# Minibinder design against a bacterial acyl-CoA thioesterase

The target is a bacterial acyl-CoA thioesterase.

Target sequence: MKGVPVIRIRGYHTDIYGHVNNARYLEFFEEGRWRIFEDYLDLKGWFERGLSFFVVNINVSYIRSIEVNETIEIHSGMLKYGNKSAVLRQRIYLEGMDILCAEADVTFVTISKEMGQKTLPMEGEIRQRLEALPMIPADRVQV

Starting binder: MRKITMEELREALRSERIRANVFFFNGDGEFNDLALNILYENLETGEYFYAFEEDGEWVAFQITEEEYEELHELFQEIVEEQ

Modelled complex:
Amino acid sequence: MKGVPVIRIRGYHTDIYGHVNNARYLEFFEEGRWRIFEDYLDLKGWFERGLSFFVVNINVSYIRSIEVNETIEIHSGMLKYGNKSAVLRQRIYLEGMDILCAEADVTFVTISKEMGQKTLPMEGEIRQRLEALPMIPADRVQV
Amino acid sequence: MRKITMEELREALRSERIRANVFFFNGDGEFNDLALNILYENLETGEYFYAFEEDGEWVAFQITEEEYEELHELFQEIVEEQ
């Protein structure tokens, strides 16, 4: 599915009790961000222009433990746009079961190396390209 | 706020119902990821925690709800100024 990585959980993802620890969830969210940006944004072309994304805040709700040999899907979509930042919402589900395991709101900025790594406003071509990403519903699962 | 060990923090966070609010601060106006600050809430116990990494070492505290809200407001302001 475009922009949606699927990961089988292995022993090396888990602690000695067979549960994915909270730090691993951040790695899964990051994979989701790489995948959706790669699939929608010509990410190689962005980097060649000296553009990059920088995460400034992640707000995570951990809802259900993930165990060895479970398979997860990581869904990402734009939630909202601010003046200099945007928020991507990410959800980790069990594959094919529609069970929500974790949800995150990721606030990011775009910076330009050509302009001394200054934050770029969310307008013009940057905004137009980000608007090609799917949106995700505003309602957040209550934990 | 009460300083705790990282072992104590990990134990307090073994609940399935945890909220983590992770802030990535730039240093002196340039973006980097060296100044991590994390606020935790254990939704099952109502306990709050604050942890940060400095020079490769983590420091952790158990905090009150009032301290949590004060830190949250401060960190949001810092992030928005970046």
């Amino acid at each position: 599915m475009k922009g949606v990585p699927v990961i089988r959980i292995r022993g090396y993802h888990t602690d000695i009790y067979g549960h994915v620890n909270n730090a691993r969830y951040l790695e899964f969210f990051e994979e989701g961000r790489w995948r959706i940006f790669e699939d929608y944004l010509d990410l190689k072309g962005w980097f060649e222009r000296g553009l990059s994304f920088f995460v400034v805040n992640i707000n995570v709700s951990y809802i259900r433990s993930i165990e060895v040999n479970e398979t997860i899907e990581i869904h990402s979509g734009m939630l909202k746009y601010g003046n200099k930042s945007a928020v991507l919402r990410q959800r980790i589900y069990l594959e094919g079961m529609d069970i929500l395991c974790a949800e995150a709101d990721v606030t990011f900025v775009t910076i330009s190396k050509e302009m001394g790594q200054k934050t770029l406003p969310m307008e013009g071509e940057i905004r137009q390209r980000l608007e090609a990403l799917p949106m995700i519903p505003a309602d957040r699962v209550q934990v | 706020m009460r300083k705790i060990t990282m072992e104590e923090l990990r134990e307090a966070l073994r609940s399935e119902r945890i909220r983590a609010n992770v802030f990535f601060f730039n240093g002196d106006g340039e973006f980097n990821d060296l100044a991590l600050n994390i606020l935790y809430e254990n939704l099952e116990t109502g306990e709050y925690f604050y942890a940060f990494e400095e020079d490769g070492e983590w420091v952790a505290f158990q905090i009150t709800e009032e301290e949590y809200e004060e830190l949250h407001e401060l960190f949001q302001e810092i992030v928005e100024e970046q």

Every structure and every change in binding described here was computed by a model that scores predicted interfaces; nothing was measured.

## 1. Trial 1: Glu16→Ser, Phe31→Asp, Asn32→Val

The running best was the starting design. All three binder residues sit in loops. Glu16 hydrogen-bonded to the target's Ser65 and rested against it. Phe31 lay on the target's Phe54, Val109 and Ile111, while Asn32 only brushed Phe54.

The three changes together left predicted affinity about where it was, so the running best stayed the starting design. Ser16 kept only faint contact with the target's Tyr62, Ile63 and Arg64, and neither Asp31 nor Val32 held a lasting contact. The binder's Asn26 picked up contact with Phe54, which may have made up for part of the loss.

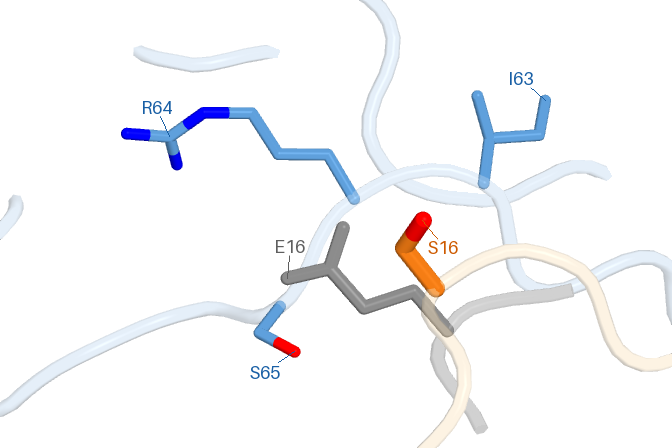
Glu16→Ser near the target's Ile63, Arg64 and Ser65, with the old side chain in gray, the new one in orange and the target's residues in blue. Here and below, any dashes link polar atoms that lie close in one sampled model; the text goes by what most predictions agree on, which may be fewer bonds.

## 2. Trial 2: Leu13→Lys, Arg14→Lys

Leu13, in the binder's first helix, lightly touched the target's Asn22. Arg14, in the loop that follows, formed a salt bridge with the target's Asp15.

The predicted effect was negative, and neither change was carried forward. Lys13 touched Asn22 as lightly as Leu13 had. Lys14 kept the positive charge but lost the modelled salt bridge with Asp15. That loss may have contributed, as may the swap of a greasy leucine for a charged lysine; the pair can't be separated.

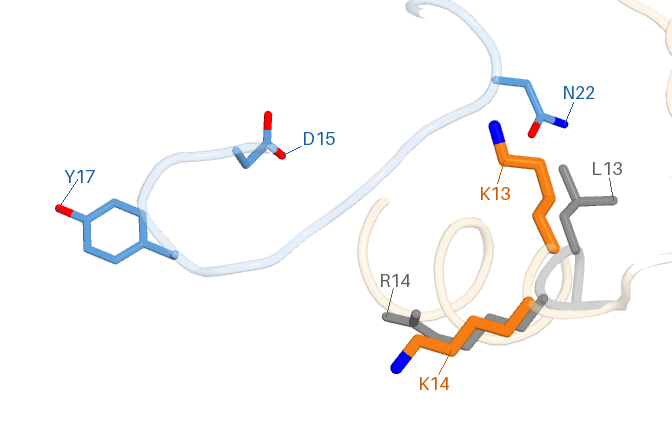
Arg14→Lys and Leu13→Lys near the target's Asp15, Tyr17 and Asn22.

## 3. Trial 3: Ile18→Pro, Val22→Ala

Both residues belong to the binder's first strand, which pairs with a strand of the target. Ile18 shared a backbone hydrogen bond with the target's Tyr62, and its side chain lay against that residue. Val22 bonded through its backbone to the side chain of the target's Asn57 and to the backbone of Ile58.

This double change was predicted to bind worse, and the starting design remained the running best. Yet every listed contact survived, so the contacts don't explain the result. One possibility is that the smaller side chains buried less nonpolar surface.

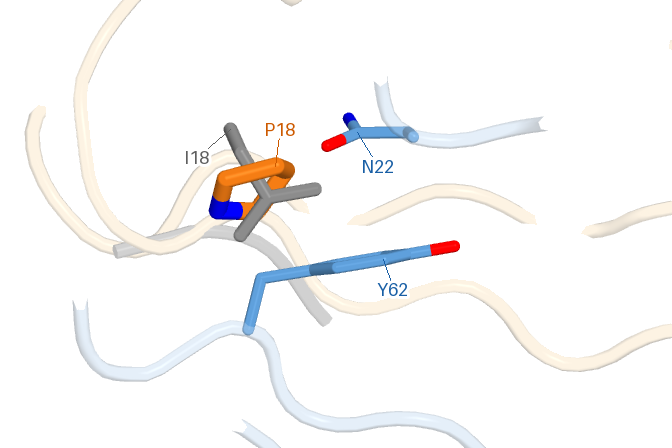
Ile18→Pro near the target's Asn22 and Tyr62.

## 4. Trial 4: Glu16→Gln, Phe23→Lys

Glu16, in the loop before the strand, had its hydrogen bond and close contact with the target's Ser65. Phe23, within the strand, laid its ring on the target's Asn57.

A large predicted loss followed, and both changes were dropped. The model could not place this variant with confidence, so its new contacts can't be read. Gln16 is close to glutamate in size and differs mainly in charge. Lys23 is the more drastic swap, trading an aromatic ring for a flexible charged chain, and may have been the more costly one.

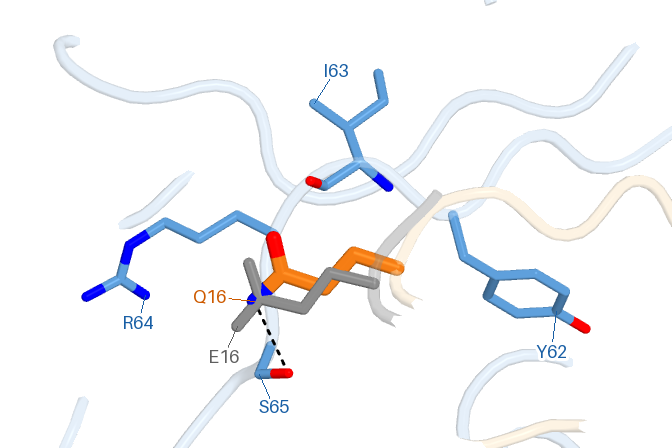
Glu16→Gln near the target's Tyr62, Ile63, Arg64 and Ser65.

## 5. Trial 5: Ile18→Tyr, Asn21→Ile

Here two strand residues changed. Ile18 was paired with the target's Tyr62 through its backbone and touched it with its side chain. Asn21 hydrogen-bonded to the target's Asn57 and rested on Asn59.

Predicted affinity was far lower, so the running best was unchanged. Again the model gave no trustworthy placement, and there are no new contacts to interpret. Isoleucine cannot make the side-chain hydrogen bond that Asn21 made to Asn57, which may be part of the cost; the bulkier Tyr18 could also have contributed.

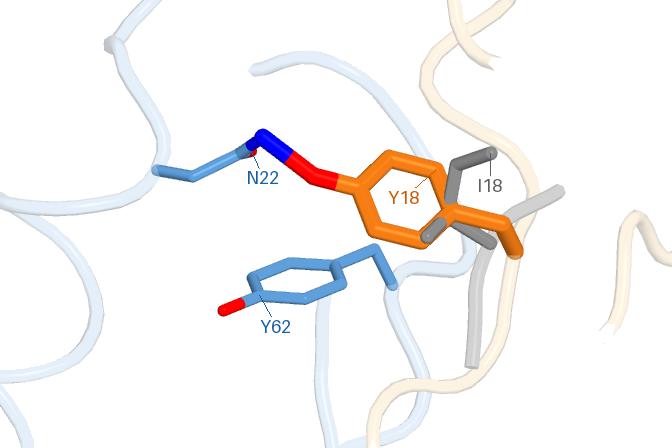
Ile18→Tyr near the target's Asn22 and Tyr62.

## 6. Trial 6: Arg14→Tyr, Ala20→Lys

Arg14 held its salt bridge with the target's Asp15. Ala20, in the middle of the strand, shared a backbone hydrogen bond with the target's Val60.

Predicted affinity barely moved, and the starting design was kept. Tyr14 had no lasting contact with the target. Lys20 retained the backbone bond to Val60 and reached Tyr62 as well. Elsewhere, the binder's Arg17 met Ile63, Phe24 met Asn57 and Val79 met Thr107. These added contacts may have offset the lost salt bridge, which suggests that losing it need not be costly overall.

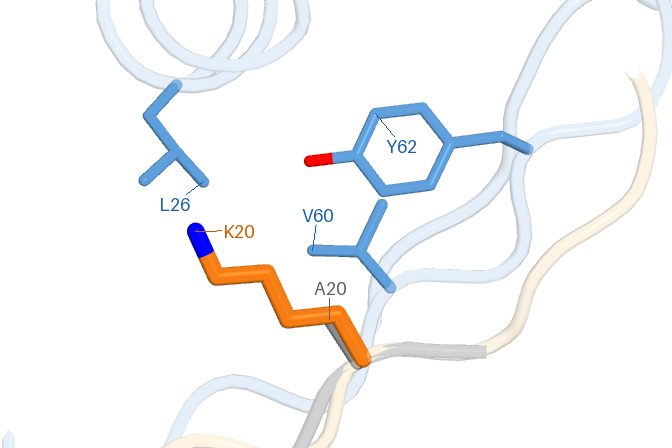
Ala20→Lys near the target's Leu26, Val60 and Tyr62.

## 7. Trial 7: Glu16→Val, Asn21→Tyr

Glu16 was bonded to the target's Ser65 from its loop. Asn21, on the strand, hydrogen-bonded to Asn57 and leaned on Asn59.

The pair was predicted to bind worse, and neither change was kept. Val16 was left with a glancing contact to the target's Tyr62. Tyr21 still lay on Asn59 but no longer bonded to Asn57, and the binder's Phe24 lost its backbone bond with Val56. A likely contributor is the loss of asparagine's small amide group, which tyrosine's larger ring did not replace.

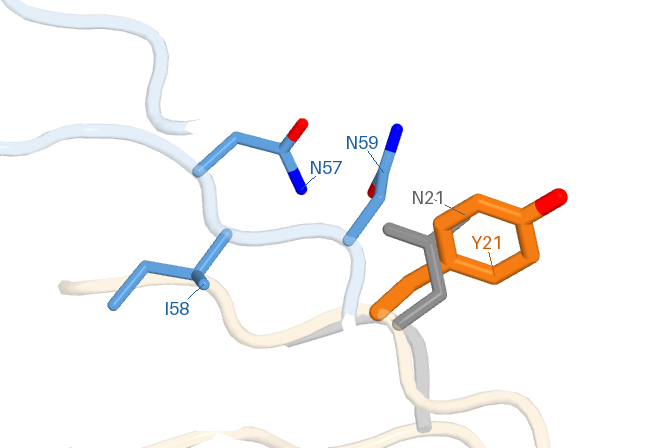
Asn21→Tyr near the target's Asn57, Ile58 and Asn59.

## 8. Trial 8: Phe24→Tyr, Val79→Ala

Phe24, in the loop after the strand, covered the target's Val55, Val56 and Ile58 and shared a backbone hydrogen bond with Val56. Val79, in the binder's second helix, also lay against Val56.

The model predicted a loss, so the starting design stayed in place. Tyr24 reproduced all of Phe24's listed contacts, whereas Ala79 only grazed Val56. The smaller side chain at position 79 probably gave up nonpolar contact, though tyrosine's added polar group in greasy surroundings can't be excluded as a cause.

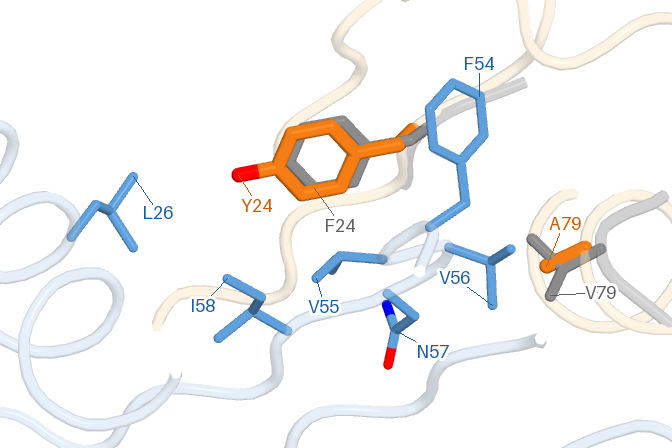
Phe24→Tyr and Val79→Ala near the target's Leu26, Phe54, Val55, Val56, Asn57 and Ile58.

## 9. Trial 9: Phe23→Ile, Gln82→Glu

Phe23 lay on the target's Asn57. Gln82, at the binder's C-terminal end, made a backbone hydrogen bond to the side chain of the target's Thr119.

The predicted effect was strongly negative, and both changes were discarded. With no reliable placement from the model, the new contacts are unknown. Isoleucine is nonpolar like phenylalanine but lacks the ring, so the lost aromatic surface may matter here. Glu82 also brought in a negative charge, and its share of the loss is unclear.

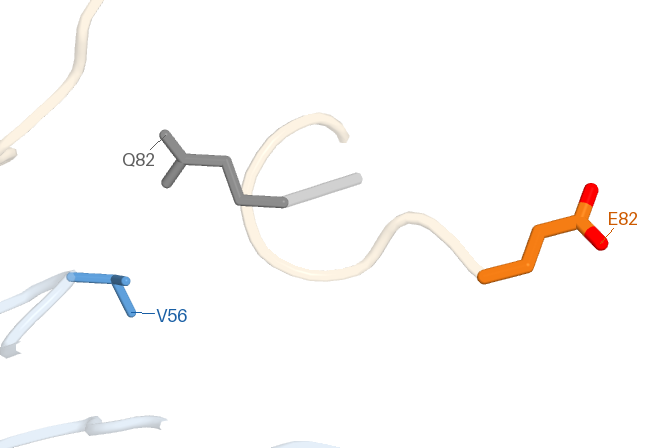
Gln82→Glu, with the variant laid onto the earlier design's pose, near the target's Val56.

## 10. Trial 10: Val22→Ile, Phe24→Ser

Val22 used its backbone to bond with the target's Asn57 and Ile58. Phe24 spread over Val55, Val56 and Ile58, with a backbone bond to Val56.

Together the changes were close to neutral in the prediction, and the running best remained the starting design. Ile22 kept both bonds and added contact with the target's Leu26. Ser24 kept the backbone bond to Val56 but touched only that residue. The extra nonpolar contact at position 22 may have balanced the ring's loss at position 24.

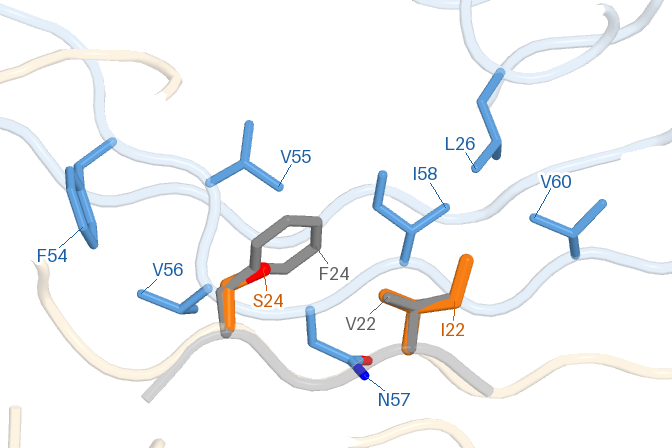
Val22→Ile and Phe24→Ser near the target's Leu26, Phe54, Val55, Val56, Asn57, Ile58 and Val60.

## 11. Trial 11: Glu16→Leu, Phe24→Asn

Glu16 had its hydrogen bond to the target's Ser65, and Phe24 covered Val55, Val56 and Ile58.

This combination was predicted to bind worse and was not carried forward. Leu16 lay on Arg64 and Ser65 without the hydrogen bond. Asn24 touched Phe54 and Val56, bonded through its side chain to the backbone of Val55, and kept the backbone bond to Val56. Even with that additional bond, a polar amide may suit this greasy patch less well than a phenyl ring.

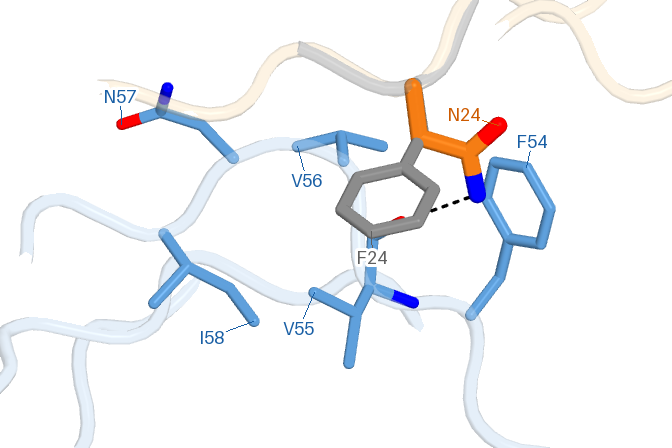
Phe24→Asn near the target's Phe54, Val55, Val56, Asn57 and Ile58.

## 12. Trial 12: Phe24→Ile, Leu43→Val, Val79→Leu

Phe24 covered the target's Val55, Val56 and Ile58. Leu43, in a loop, touched Val143, and Val79 sat against Val56 from the second helix.

Predicted affinity was higher, and all three changes entered the running best. Ile24 kept Val55, Val56 and the backbone bond but not Ile58, while Val43 lost its contact with Val143. Leu79 touched both Val56 and Asn57, and the unchanged Glu16 gained a side-chain bond to the backbone of Ser65. The larger nonpolar side chain at position 79 is a plausible source of the gain, but the trio was not tested apart.

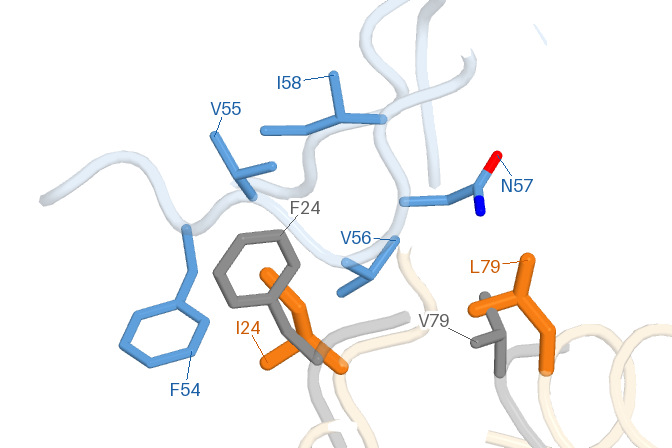
Phe24→Ile and Val79→Leu near the target's Phe54, Val55, Val56, Asn57 and Ile58.

## 13. Trial 13: Glu16→Pro, Arg19→Lys, Glu30→Asp

In the updated running best, Glu16 bonded to both the side chain and the backbone of the target's Ser65. Arg19, on the strand, lightly touched Val60 and Ser61. Glu30, in a loop, skimmed Gln117.

No clear change in affinity was predicted, so none of the three was adopted. Pro16 gave up the Ser65 bonds but formed a backbone hydrogen bond with Ile63, a possible compensation. Lys19 kept arginine's positive charge and its light contacts, and Asp30 lost touch with the target.

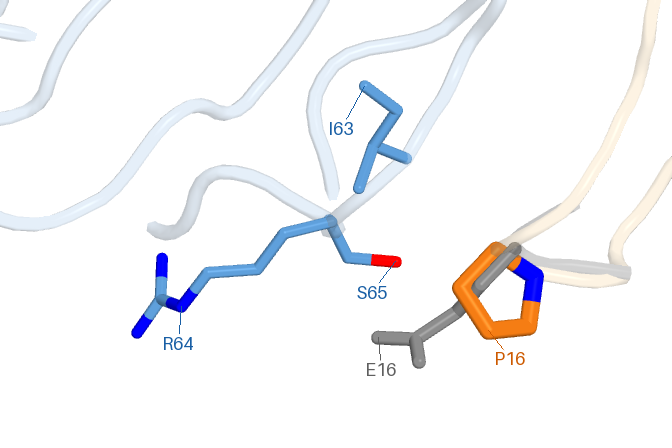
Glu16→Pro near the target's Ile63, Arg64 and Ser65.

## 14. Trial 14: Ile24→Phe, Gln82→Ile

Ile24 touched the target's Val55 and Val56 and had the backbone bond to Val56. This change restored the starting design's phenylalanine. Gln82 was in slight contact with Lys84.

A predicted gain resulted, and both changes joined the running best. Phe24 covered Val55, Val56, Asn57 and Ile58 and kept its backbone bond. Ile82 lightly met Val56, Lys84, Val109 and Thr119. The binder's Phe31 gained Val56, while Leu34 lost Phe54. More nonpolar contact probably helped, though the two changes can't be credited separately.

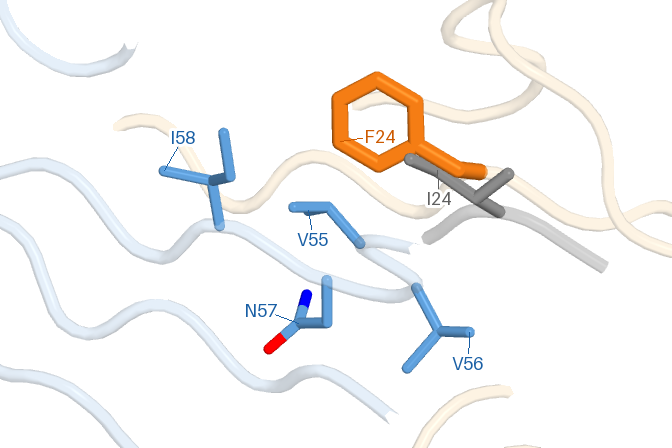
Ile24→Phe near the target's Val55, Val56, Asn57 and Ile58.

## 15. Trial 15: Glu16→Pro, Val22→Ile

Glu16 again held its two bonds to the target's Ser65, and Val22 its backbone bonds to Asn57 and Ile58.

The design was predicted to bind better, and both changes were carried forward. Pro16 exchanged the Ser65 bonds for a backbone bond with Ile63. Ile22 kept both of valine's bonds and added side-chain contact with Leu26 and Ile58. Isoleucine's extra carbon offers more nonpolar surface, a likely contributor.

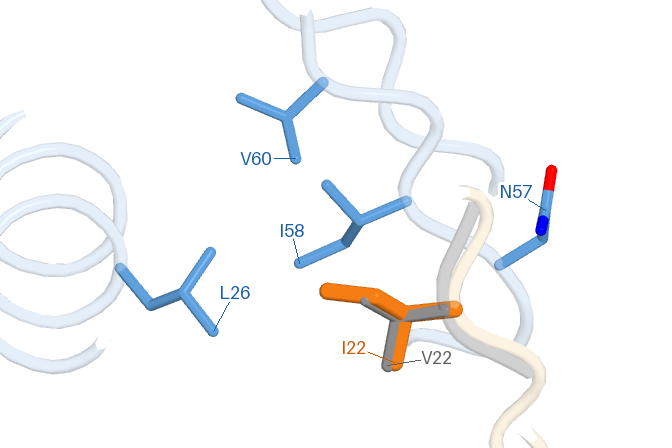
Val22→Ile near the target's Leu26, Asn57, Ile58 and Val60.

## 16. Trial 16: Arg19→Lys, Ile22→Leu

Arg19 lightly touched the target's Asn59, Val60 and Ser61. Ile22 lay on Leu26 and Ile58 while its backbone bonded to Asn57 and Ile58.

Predicted affinity was essentially unchanged, and the running best kept Arg19 and Ile22. Lys19 made firmer contact with Ser61 and also met Val143. Leu22 preserved the backbone bonds and the contact with Ile58 but lost Leu26. The two shifts may have cancelled out, as leucine and isoleucine are equal in size and similarly greasy.

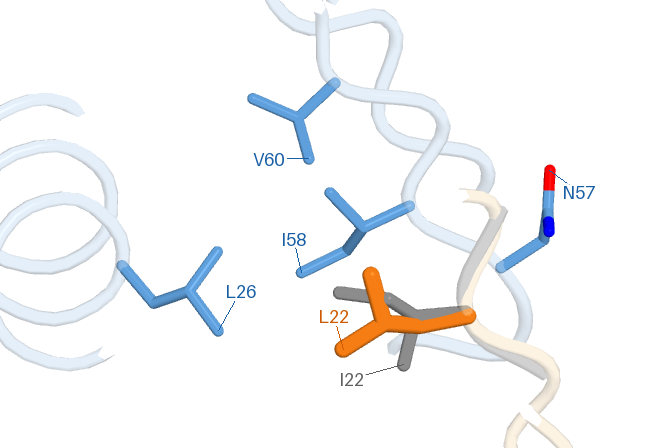
Ile22→Leu near the target's Leu26, Asn57, Ile58 and Val60.

## The overall best design

The design standing after Trial 15 was the overall best, with a large predicted gain over the start. It differs by Glu16→Pro, Val22→Ile, Leu43→Val, Val79→Leu and Gln82→Ile; position 24 is phenylalanine, as it was at the outset.

Final binder: MRKITMEELREALRSPRIRANIFFFNGDGEFNDLALNILYENVETGEYFYAFEEDGEWVAFQITEEEYEELHELFQEILEEI

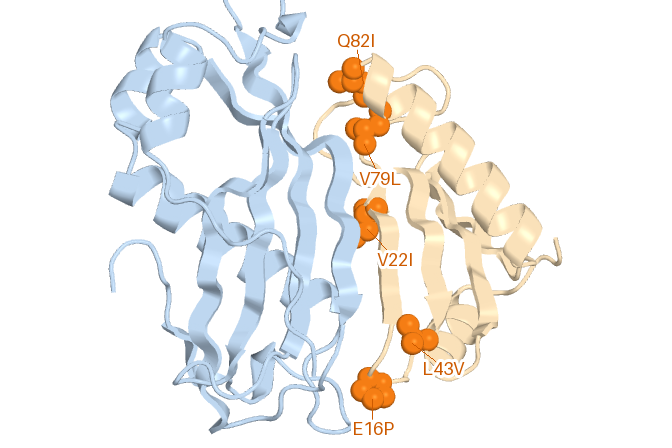
The whole final complex, with the target in pale blue, the binder in pale orange and the side chains that differ from the start as orange spheres.

## What this target wants from a binder

The predictions favor a binder strand, residues 18 to 24, paired by its backbone with the target's Val56 to Tyr62. Within it, Asn21 is best left alone: both replacements came with losses, and its small amide bonds to Asn57. Phe23 appears to need its ring, since lysine and isoleucine each came with a large loss. Position 22 favors a branched or similarly greasy side chain of isoleucine's size, and Ile18 fared better than proline or tyrosine in the pairs tested.

Around the target's Val55, Val56 and Ile58, nonpolar side chains are favored. Phe24 suits this patch, with isoleucine also workable; tyrosine and asparagine appeared only in losing pairs, and serine in a neutral one. Leucine looks better than alanine at position 79, and isoleucine better than glutamate at position 82, though partner changes blur both comparisons.

The edges are more forgiving. Position 16 accepted proline, and Lys19 was neutral twice. Arg14's salt bridge seems dispensable, and even Phe31→Asp was neutral alongside its partners. What to avoid, above all, is losing Phe23's ring or Asn21's amide, or shrinking the greasy contacts around Val56.